# Side-chain swaps in a minibinder against an SRPBCC family protein

An exposed, largely nonpolar surface poses a particular chemical problem: it offers few charges to pair with, so a binder must recognize it mainly by shape while satisfying any polar groups it buries. The site considered here, on an SRPBCC family protein from Oceanospirillaceae, is of this kind, with loops rich in proline and leucine flanking a helix.

Target sequence: MPKHHILIEKEFKSSLSEVFSAICDHENFGKLIGAKIVRTKDGENGVPNGLGSVRKIVATPLPSFEETVTGFVENEYFEYKISKGSPIKNHIGKLTFREQGDKTTLRYTIDFDMKLPLPLIGSGLAKVLKHQITTGLNKIQ

Starting minibinder, 94 residues: MSLFDIFKKFGISDKLLKLLEKLSKKLQEEYDEEEVEQLIKFVKRFIKVSKKAIKKALKNGSADDEKGKKTKDLYKDAIREIIKEVVKEVKKKQ

Predicted complex (target, then binder):
């Protein structure tokens, strides 16, 4: 099956905790990238967007789907996988946040496969997703 | 109507809908019906979203914004590649 990879690296003027909070606040971050995101299950240990949390996403062109946070280290890292409803499979997003002086850097990788062997459509989707996410990230200072 | 005509309209014409129907039938020979229908629905949305993005970028194009031009070209390329792949798969022999 066709495999696709997105890499986004970005520097922010804001502090580590400010950048992490802005991106981890999925409902508001969804608005920045043109998606509607609603948490449907709270994360563990009193951290609503943390480990084990589930969110429903409406992000055109994809139909609605759910993501589960499968790794979470506050102000440092989180990871998610698609858990329900998608024309793609093996979807994993990984975000690593690091402090550099008074600035913050993000490394965001997204990997996914198409369920059917349509590499050109998959490649087009990857480019559009990268564009939408980058545009949203550019709105964070 | 040629493939270029479908592409230039940036919309889902009756010709494109017939191509997507042929694609659906062809893919269902090897793949699950529900997964194929999910894919076809996704492709239709992809074209619609791309058309909206191009229209928005053209409306902002008078601002002489390189980001607007890059966005337009990205979505035009996506539509071109979608149509190219749909035609390829419809014509593909087993």
């Amino acid at each position: 099956m066709p495999k696709h990879h997105i890499l986004i690296e970005k520097e922010f003027k804001s502090s580590l905790s400010e950048v992490f909070s802005a991106i981890c606040d999925h409902e508001n971050f969804g608005k920045l990238i043109g998606a509607k995101i609603v948490r449907t299950k709270d994360g563990e240990n009193g951290v609503p967007n943390g480990l084990g949390s589930v969110r429903k996403i409406v992000a055109t062109p994809l139909p609605s789907f759910e993501e589960t946070v499968t790794g979470f280290v506050e102000n440092e890292y989180f990871e998610y996988k698609i858990s329900k409803g998608s024309p793609i499979k093996n979807h994993i997003g990984k975000l690593t946040f690091r402090e550099q002086g008074d600035k913050t850097t993000l490394r965001y990788t997204i990997d996914f496969d198409m369920k059917l062997p349509l590499p050109l459509i998959g490649s087009g989707l990857a480019k559009v997703l990268k564009h939408q996410i980058t545009t949203g990230l550019n709105k964070i200072q | 109507m040629s493939l270029f005509d479908i592409f230039k309209k940036f919309g889902i014409s009756d010709k494109l809908l017939k191509l997507l129907e042929k694609l659906s039938k062809k893919l269902q020979e090897e793949y699950d019906e529900e997964e194929v229908e999910q894919l076809i629905k996704f492709v239709k949305r992809f074209i619609k979203v791309s058309k909206k993005a191009i229209k928005k970028a053209l409306k902002n194009g008078s601002a002489d914004d390189e980001k607007g031009k890059k966005t337009k070209d990205l979505y035009k390329d996506a539509i071109r590649e979608i149509i190219k792949e749909v035609v390829k798969e419809v014509k593909k022999k087993q």

All structures and outcomes are computed rather than measured, with changes in binding reflecting how a model judges each predicted interface. Every mutant carries two swaps in the binder and is compared with the reference, the best design so far, which is initially the starting sequence.

## 1. Q38E and E85W

Together, Q38E and E85W are predicted to weaken binding greatly. In the reference, Q38 on binder helix 3 only grazes the target. E85, on helix 4, lies against target residues L118 to I121 and hydrogen-bonds to the backbone of L120 and I121. Tryptophan cannot accept those bonds, a plausible cost, although the mutant has no reliable modelled placement to inspect.

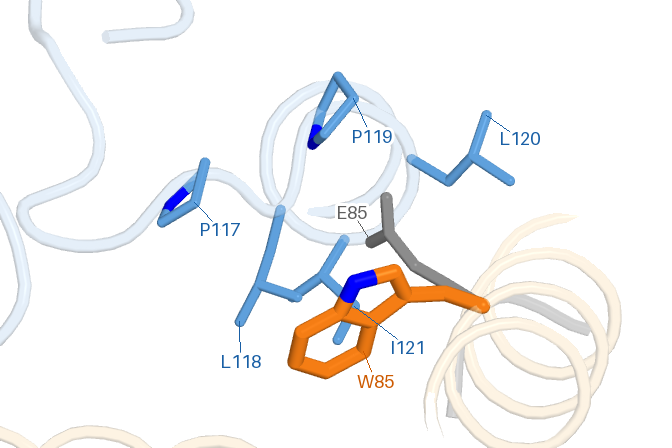
E85W near target residues P117 to I121, with the mutant overlaid on the reference pose (old side chain gray, new one orange, target blue). Each close-up shows one of several predicted models, with close polar atoms joined by dashes; some don't hold up in repeat predictions, and the text doesn't count them.

## 2. L39W and Y75Q

The mutant with L39W and Y75Q is predicted to be strongly affinity-lowering. Binder L39, on helix 3, normally meets the target's L116 and L118, while Y75, on helix 4, covers target V128. No convincing complex emerges, so crowding by tryptophan and loss of the aromatic cover both remain possible causes.

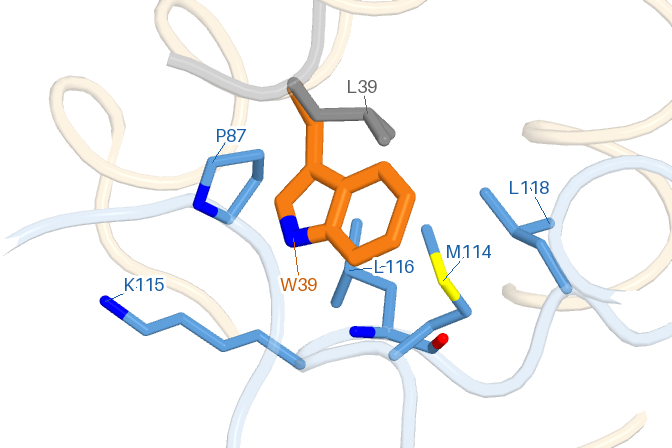
L39W beside target P87, M114, K115, L116 and L118.

## 3. L27V and F42W

Carrying L27V and F42W, the modelled complex appears less stable than the reference. Valine on binder helix 2 keeps the contact with target L116. On helix 3, F42 sits among the target's P61, L62, P87, I121 and L125; tryptophan retains only P87 and meets F65 and S86 instead. The larger ring seems unable to occupy the same niche.

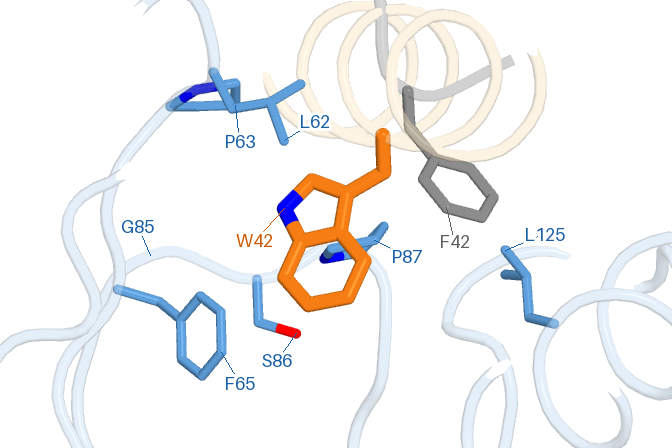
F42W among target residues including L62, F65, S86, P87 and L125.

## 4. L27I and E35Q

With L27I and E35Q, the design is expected to be a weaker binder. Isoleucine loosens the contact with target L116, while position 35, on binder helix 3, merely brushes target K115 and L116 before and after. Branching at 27 or the lost negative charge near K115 may matter, but the contacts settle little.

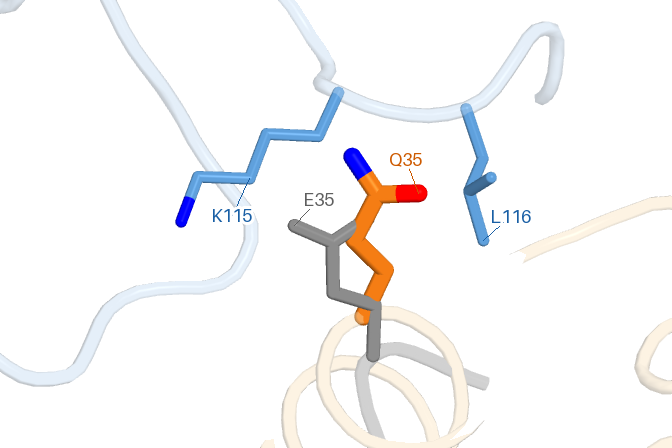
E35Q beside target K115 and L116.

## 5. L39F and F46V

The L39F and F46V changes hurt predicted binding. Phenylalanine at 39 adds target M114 and I121 to its neighbors. On the same helix, however, F46 bridges the target's P61 loop and its helix at G124, L125 and V128, whereas valine reaches only P61. Losing that bridge may outweigh the added contacts.

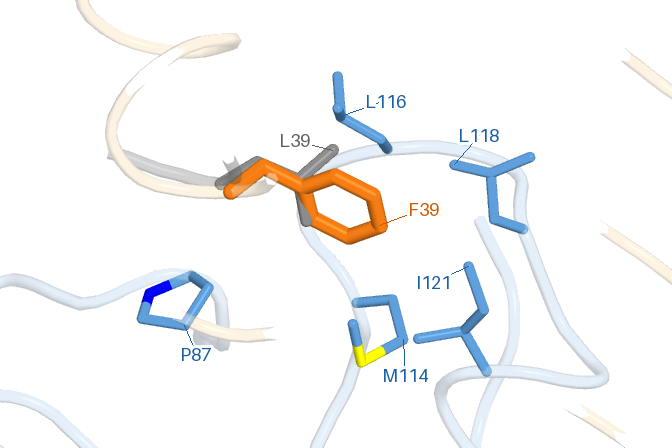
L39F with target P87, M114, L116, L118 and I121.

## 6. E35Q and E85M

Combining E35Q with E85M sharply weakens computed binding. Q35 remains peripheral. Methionine still lies along target L118 to I121 but makes neither backbone hydrogen bond, and binder T71 also loses its bond to target H131. Because L120 and I121 sit at the start of a helix, where backbone NH groups lack partners, glutamate probably serves as a cap that nonpolar contact cannot replace.

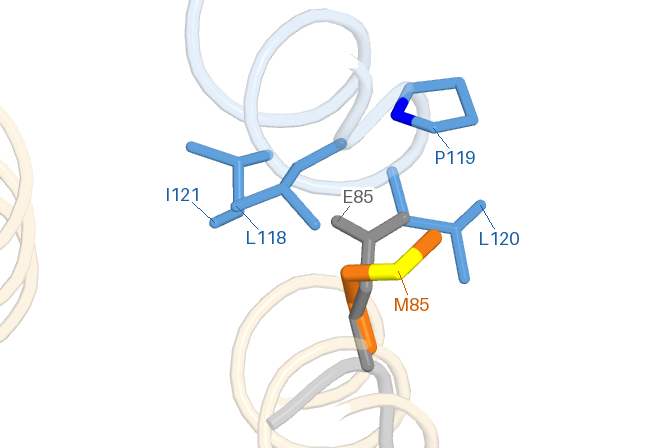
E85M against target residues L118 to I121.

## 7. F46W and E85Q

The pairing of F46W and E85Q is predicted to be affinity-lowering. Tryptophan keeps the contacts of F46 and adds target I121. Glutamine keeps the bond to the target's L120 backbone but loses the one to I121, along with the P119 contact. A neutral amide may be an incomplete cap, though the larger ring could also contribute.

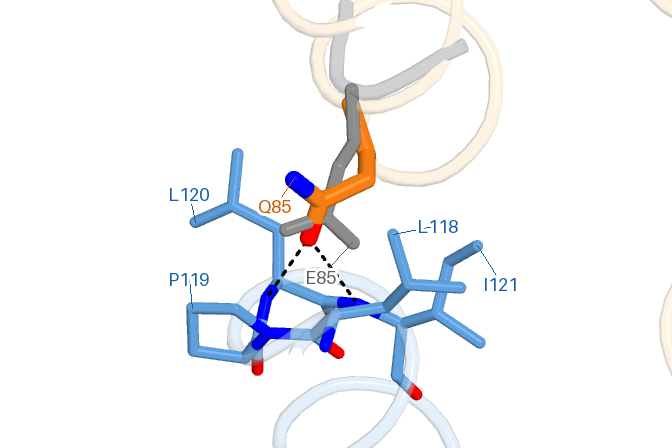
E85Q against target residues L118 to I121.

## 8. R45Q and E85M

With R45Q and E85M, the predicted complex looks less stable than the reference. Glutamine on binder helix 3 rests on target P61 as arginine does, while methionine again forfeits both backbone bonds. The decline is smaller than in mutant 6, so the accompanying swap appears to matter too.

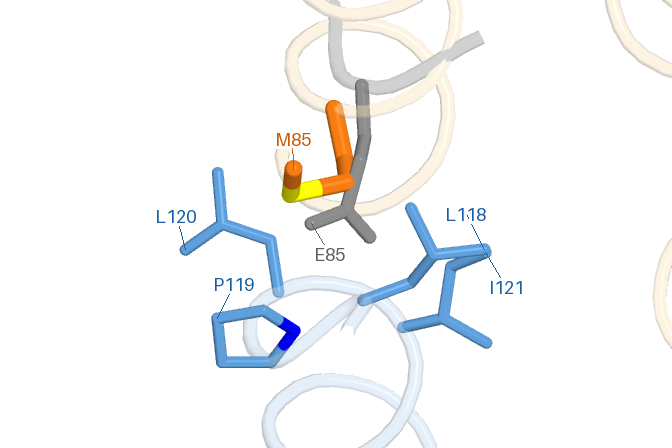
E85M alongside target L118, P119, L120 and I121.

## 9. L74M and E85K

The L74M and E85K mutant is modelled as a much weaker binder, with no dependable pose. In the reference, L74 on binder helix 4 fits against target K127, V128 and H131. Methionine is a fairly conservative substitute, whereas lysine brings positive charge toward a helix end that generally favors negative charge, making it the likelier culprit.

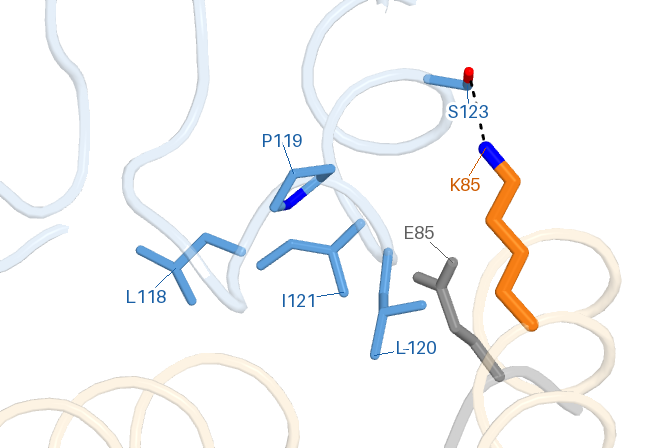
E85K near target residues L118 to I121 and S123.

## 10. E35L and K84Q

Introducing E35L and K84Q hurts computed binding. Leucine turns a glancing contact with target K115 and L116 into a firm one, but glutamine on binder helix 4 gives up the lysine's contact with target L120. Binder F42 and F46 both lose target P61, suggesting that a gain at the rim comes with disturbance at the center.

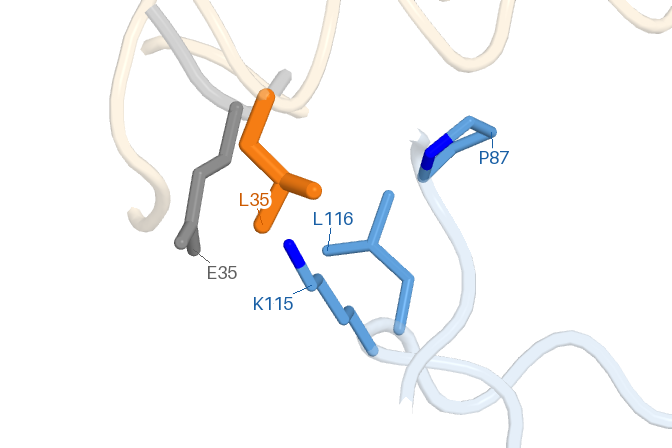
E35L near target P87, K115 and L116.

## 11. Y75M and E89D

Y75M and E89D are together expected to weaken binding severely. Methionine still touches target V128, while the shorter aspartate on binder helix 4 nearly loses target L118, and binder L27 loses target L116. These modest differences do not explain so large a decline.

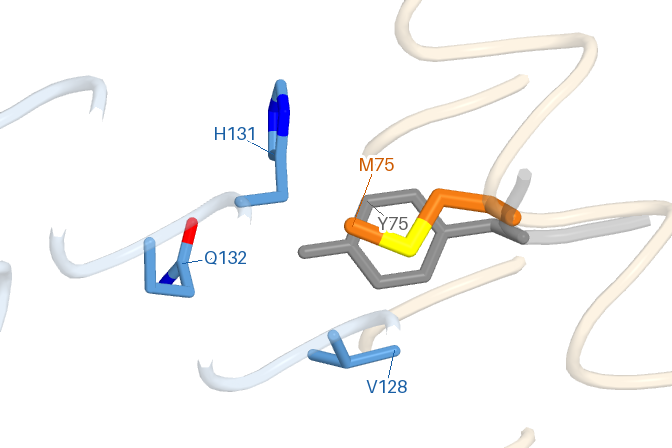
Y75M near target V128, H131 and Q132.

## 12. L39Y and F42V

The combination of L39Y and F42V is computed to be strongly affinity-lowering. Tyrosine gains target M114 and I121, but valine keeps only L62 and P87 of the target residues around F42. Binder K84 and E85 also lose some packing against the target helix. As in mutant 5, a ring at 39 does not appear to compensate for removing a central phenylalanine.

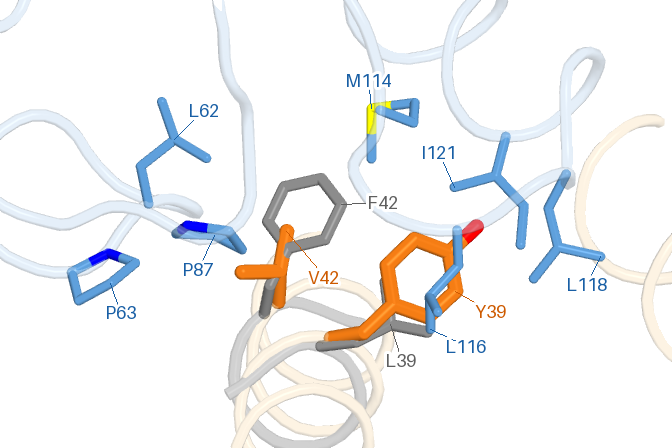
F42V and L39Y with target L62, P63, P87, M114, L116, L118 and I121.

## 13. F46H and E85M

Bearing F46H and E85M, the complex is predicted to be far less stable, and its geometry is uncertain. Histidine puts a polar ring where F46 meets the target's nonpolar P61, L125 and V128, and methionine removes the capping carboxylate. The two costs may compound.

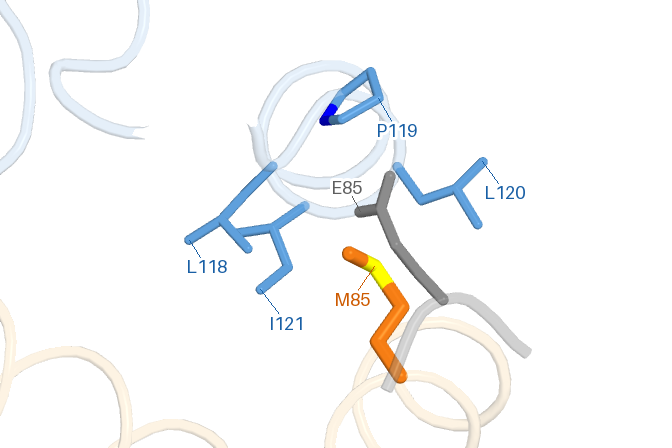
E85M beside target residues L118 to I121.

## 14. R45V and E85R

R45V with E85R gives what is predicted to be a far weaker binder, with no settled placement. Valine offers less reach toward target P61 than R45 does. Arginine at 85 donates hydrogen bonds where the target backbone seems to need an acceptor, consistent with the lysine mutant.

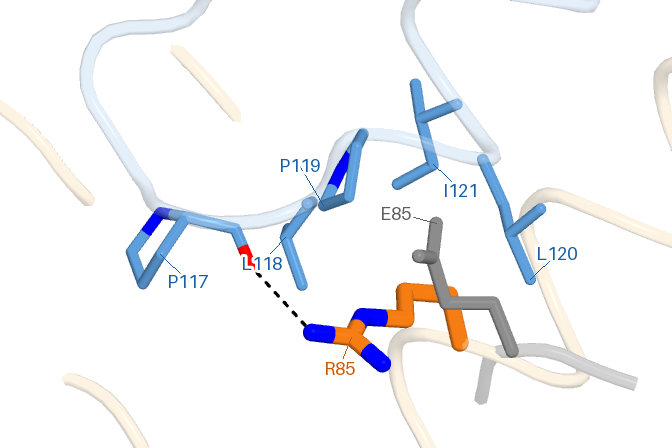
E85R near target residues P117 to I121.

## 15. L27E and E35L

The L27E and E35L swaps badly hurt predicted binding and leave the pose unresolved. Glutamate replaces a leucine that touches target L116. Since mutant 10 accommodates L35 in a defined complex, charge at 27 is the stronger suspect, whether it disturbs the interface or the binder's own fold.

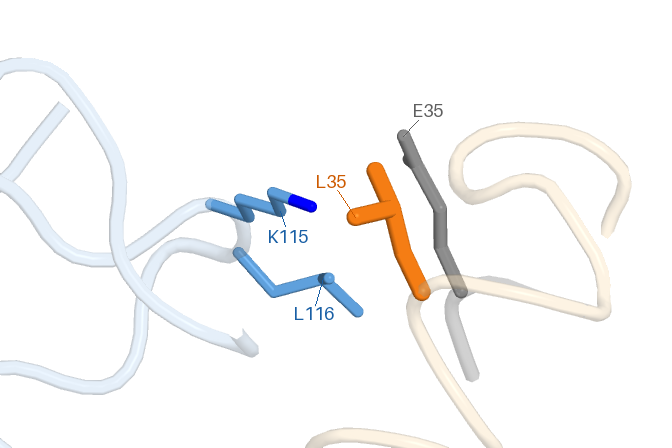
E35L near target K115 and L116, with the mutant overlaid on the reference pose.

## 16. E81M and E85W

Together, E81M and E85W greatly weaken modelled binding. On binder helix 4, methionine settles against target L120 and S123, where E81 only skims L120. Tryptophan touches target L118, L120 and I121 but forms neither backbone bond, and the bond from binder T71 to target H131 disappears. Extra nonpolar contact again seems a poor exchange for the cap.

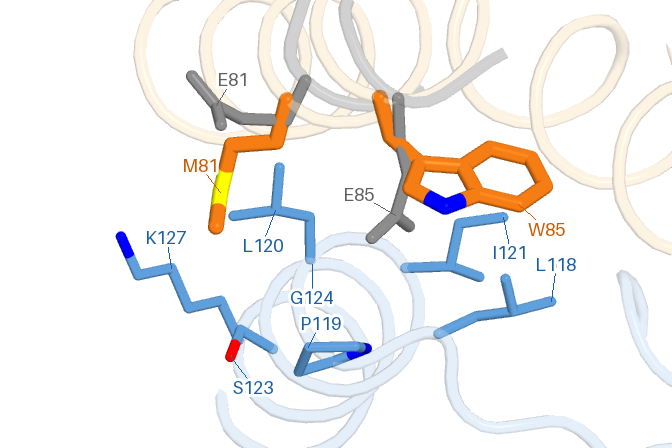
E85W and E81M with target residues L118 to I121, S123, G124 and K127.

## 17. L39A and K67T

The mutant with L39A and K67T is predicted to be affinity-enhancing. Alanine keeps target L116 and releases L118, while binder F46 gains target I121; the binder's L27 and E89 lose their contacts with target L116 and L118, respectively. Position 67, on helix 4, has no persistent target contact in either form. Less bulk at 39 may let the surfaces settle together, although an indirect effect of T67 cannot be excluded. Both swaps enter the reference.

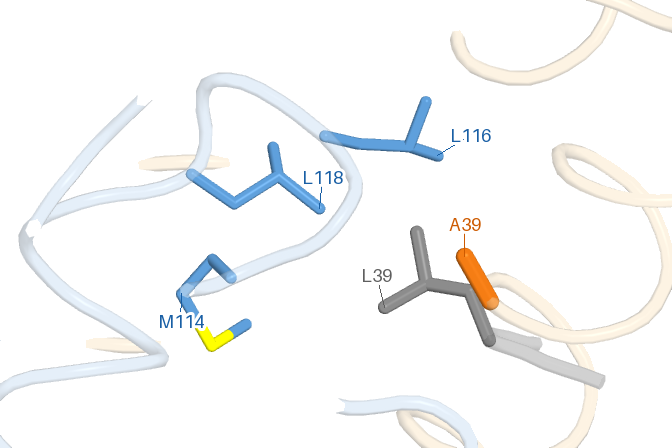
L39A beside target M114, L116 and L118.

## 18. V49T and E81K

Carrying V49T and E81K, the modelled complex appears more stable than the new reference. Threonine on binder helix 3 preserves the contact with target T60 while adding a hydroxyl. Lysine lies more fully against target L120 than glutamate does, despite approaching the like-charged target K127. Its long aliphatic stem may account for the gain, but neither swap is tested alone. Both are carried forward.

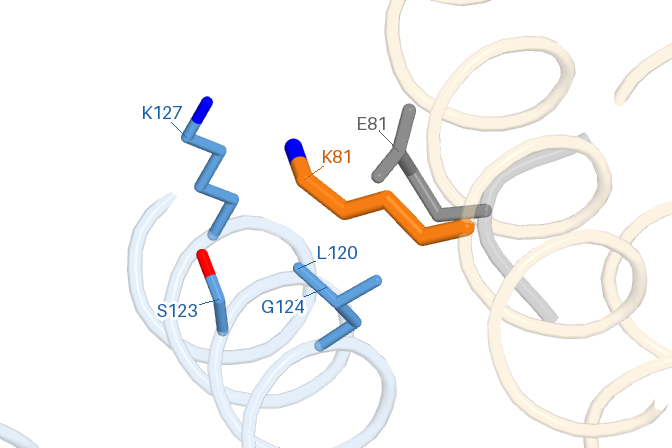
E81K near target L120, S123, G124 and K127.

## 19. L74A and A78L

With L74A and A78L, the design is computed to be a weaker binder than the reference. Alanine at 74 keeps target V128 but loses K127 and H131. One turn along binder helix 4, leucine at 78 packs against target G124 and V128, where alanine hardly reaches V128. Binder F46 loses G124, and F42 loses target P61 and I121, suggesting that the relocated bulk displaces the central rings.

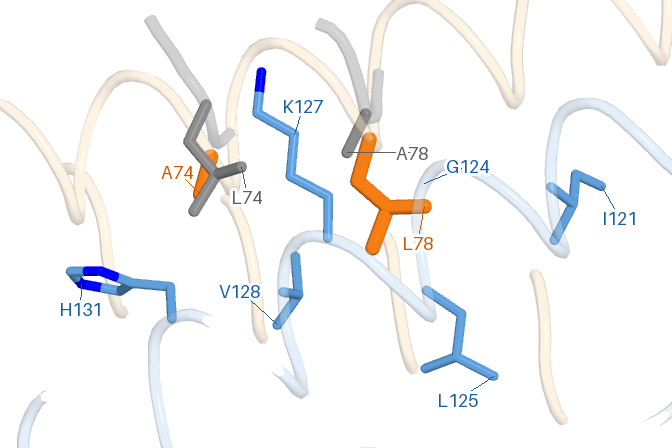
L74A and A78L with target I121, G124, L125, K127, V128 and H131.

## What the target asks of a binder

The best design is mutant 18, which carries L39A, K67T, V49T and E81K and has a confidently predicted interface.

Final sequence: MSLFDIFKKFGISDKLLKLLEKLSKKLQEEYDEEEVEQAIKFVKRFIKTSKKAIKKALKNGSADDETGKKTKDLYKDAIRKIIKEVVKEVKKKQ

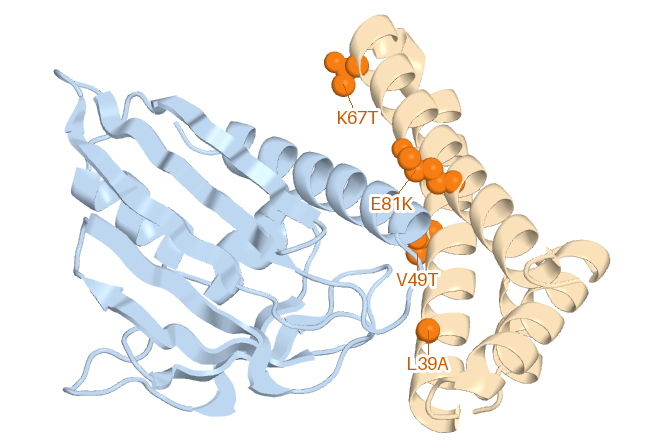
The final complex, with the target pale blue, the binder pale orange and side chains that differ from the start as orange spheres.

Because the swaps come in pairs, preferences at single positions are inferences. The predictions favor phenylalanines at binder positions 42 and 46, spanning the target's P61 loop and the helix face around I121 and L125. They also favor glutamate at 85, accepting hydrogen bonds from the target backbone at L120 and I121. Every mutant that replaces one of these three fares worse.

Around this center, the favored binder keeps L74 and Y75 against target V128, and L27 and Y31 against the loop bearing target L116 and P117. It has small residues at 39 and 78, threonine at 49, and lysines at 81 and 84 lying along target L120. The predictions argue against rings at 39, resized or polar side chains at 42 and 46, charge at 27, and neutral or positive residues at 85. Added contacts do not by themselves improve predicted binding, which seems to depend on keeping the two phenylalanines and the glutamate cap in place.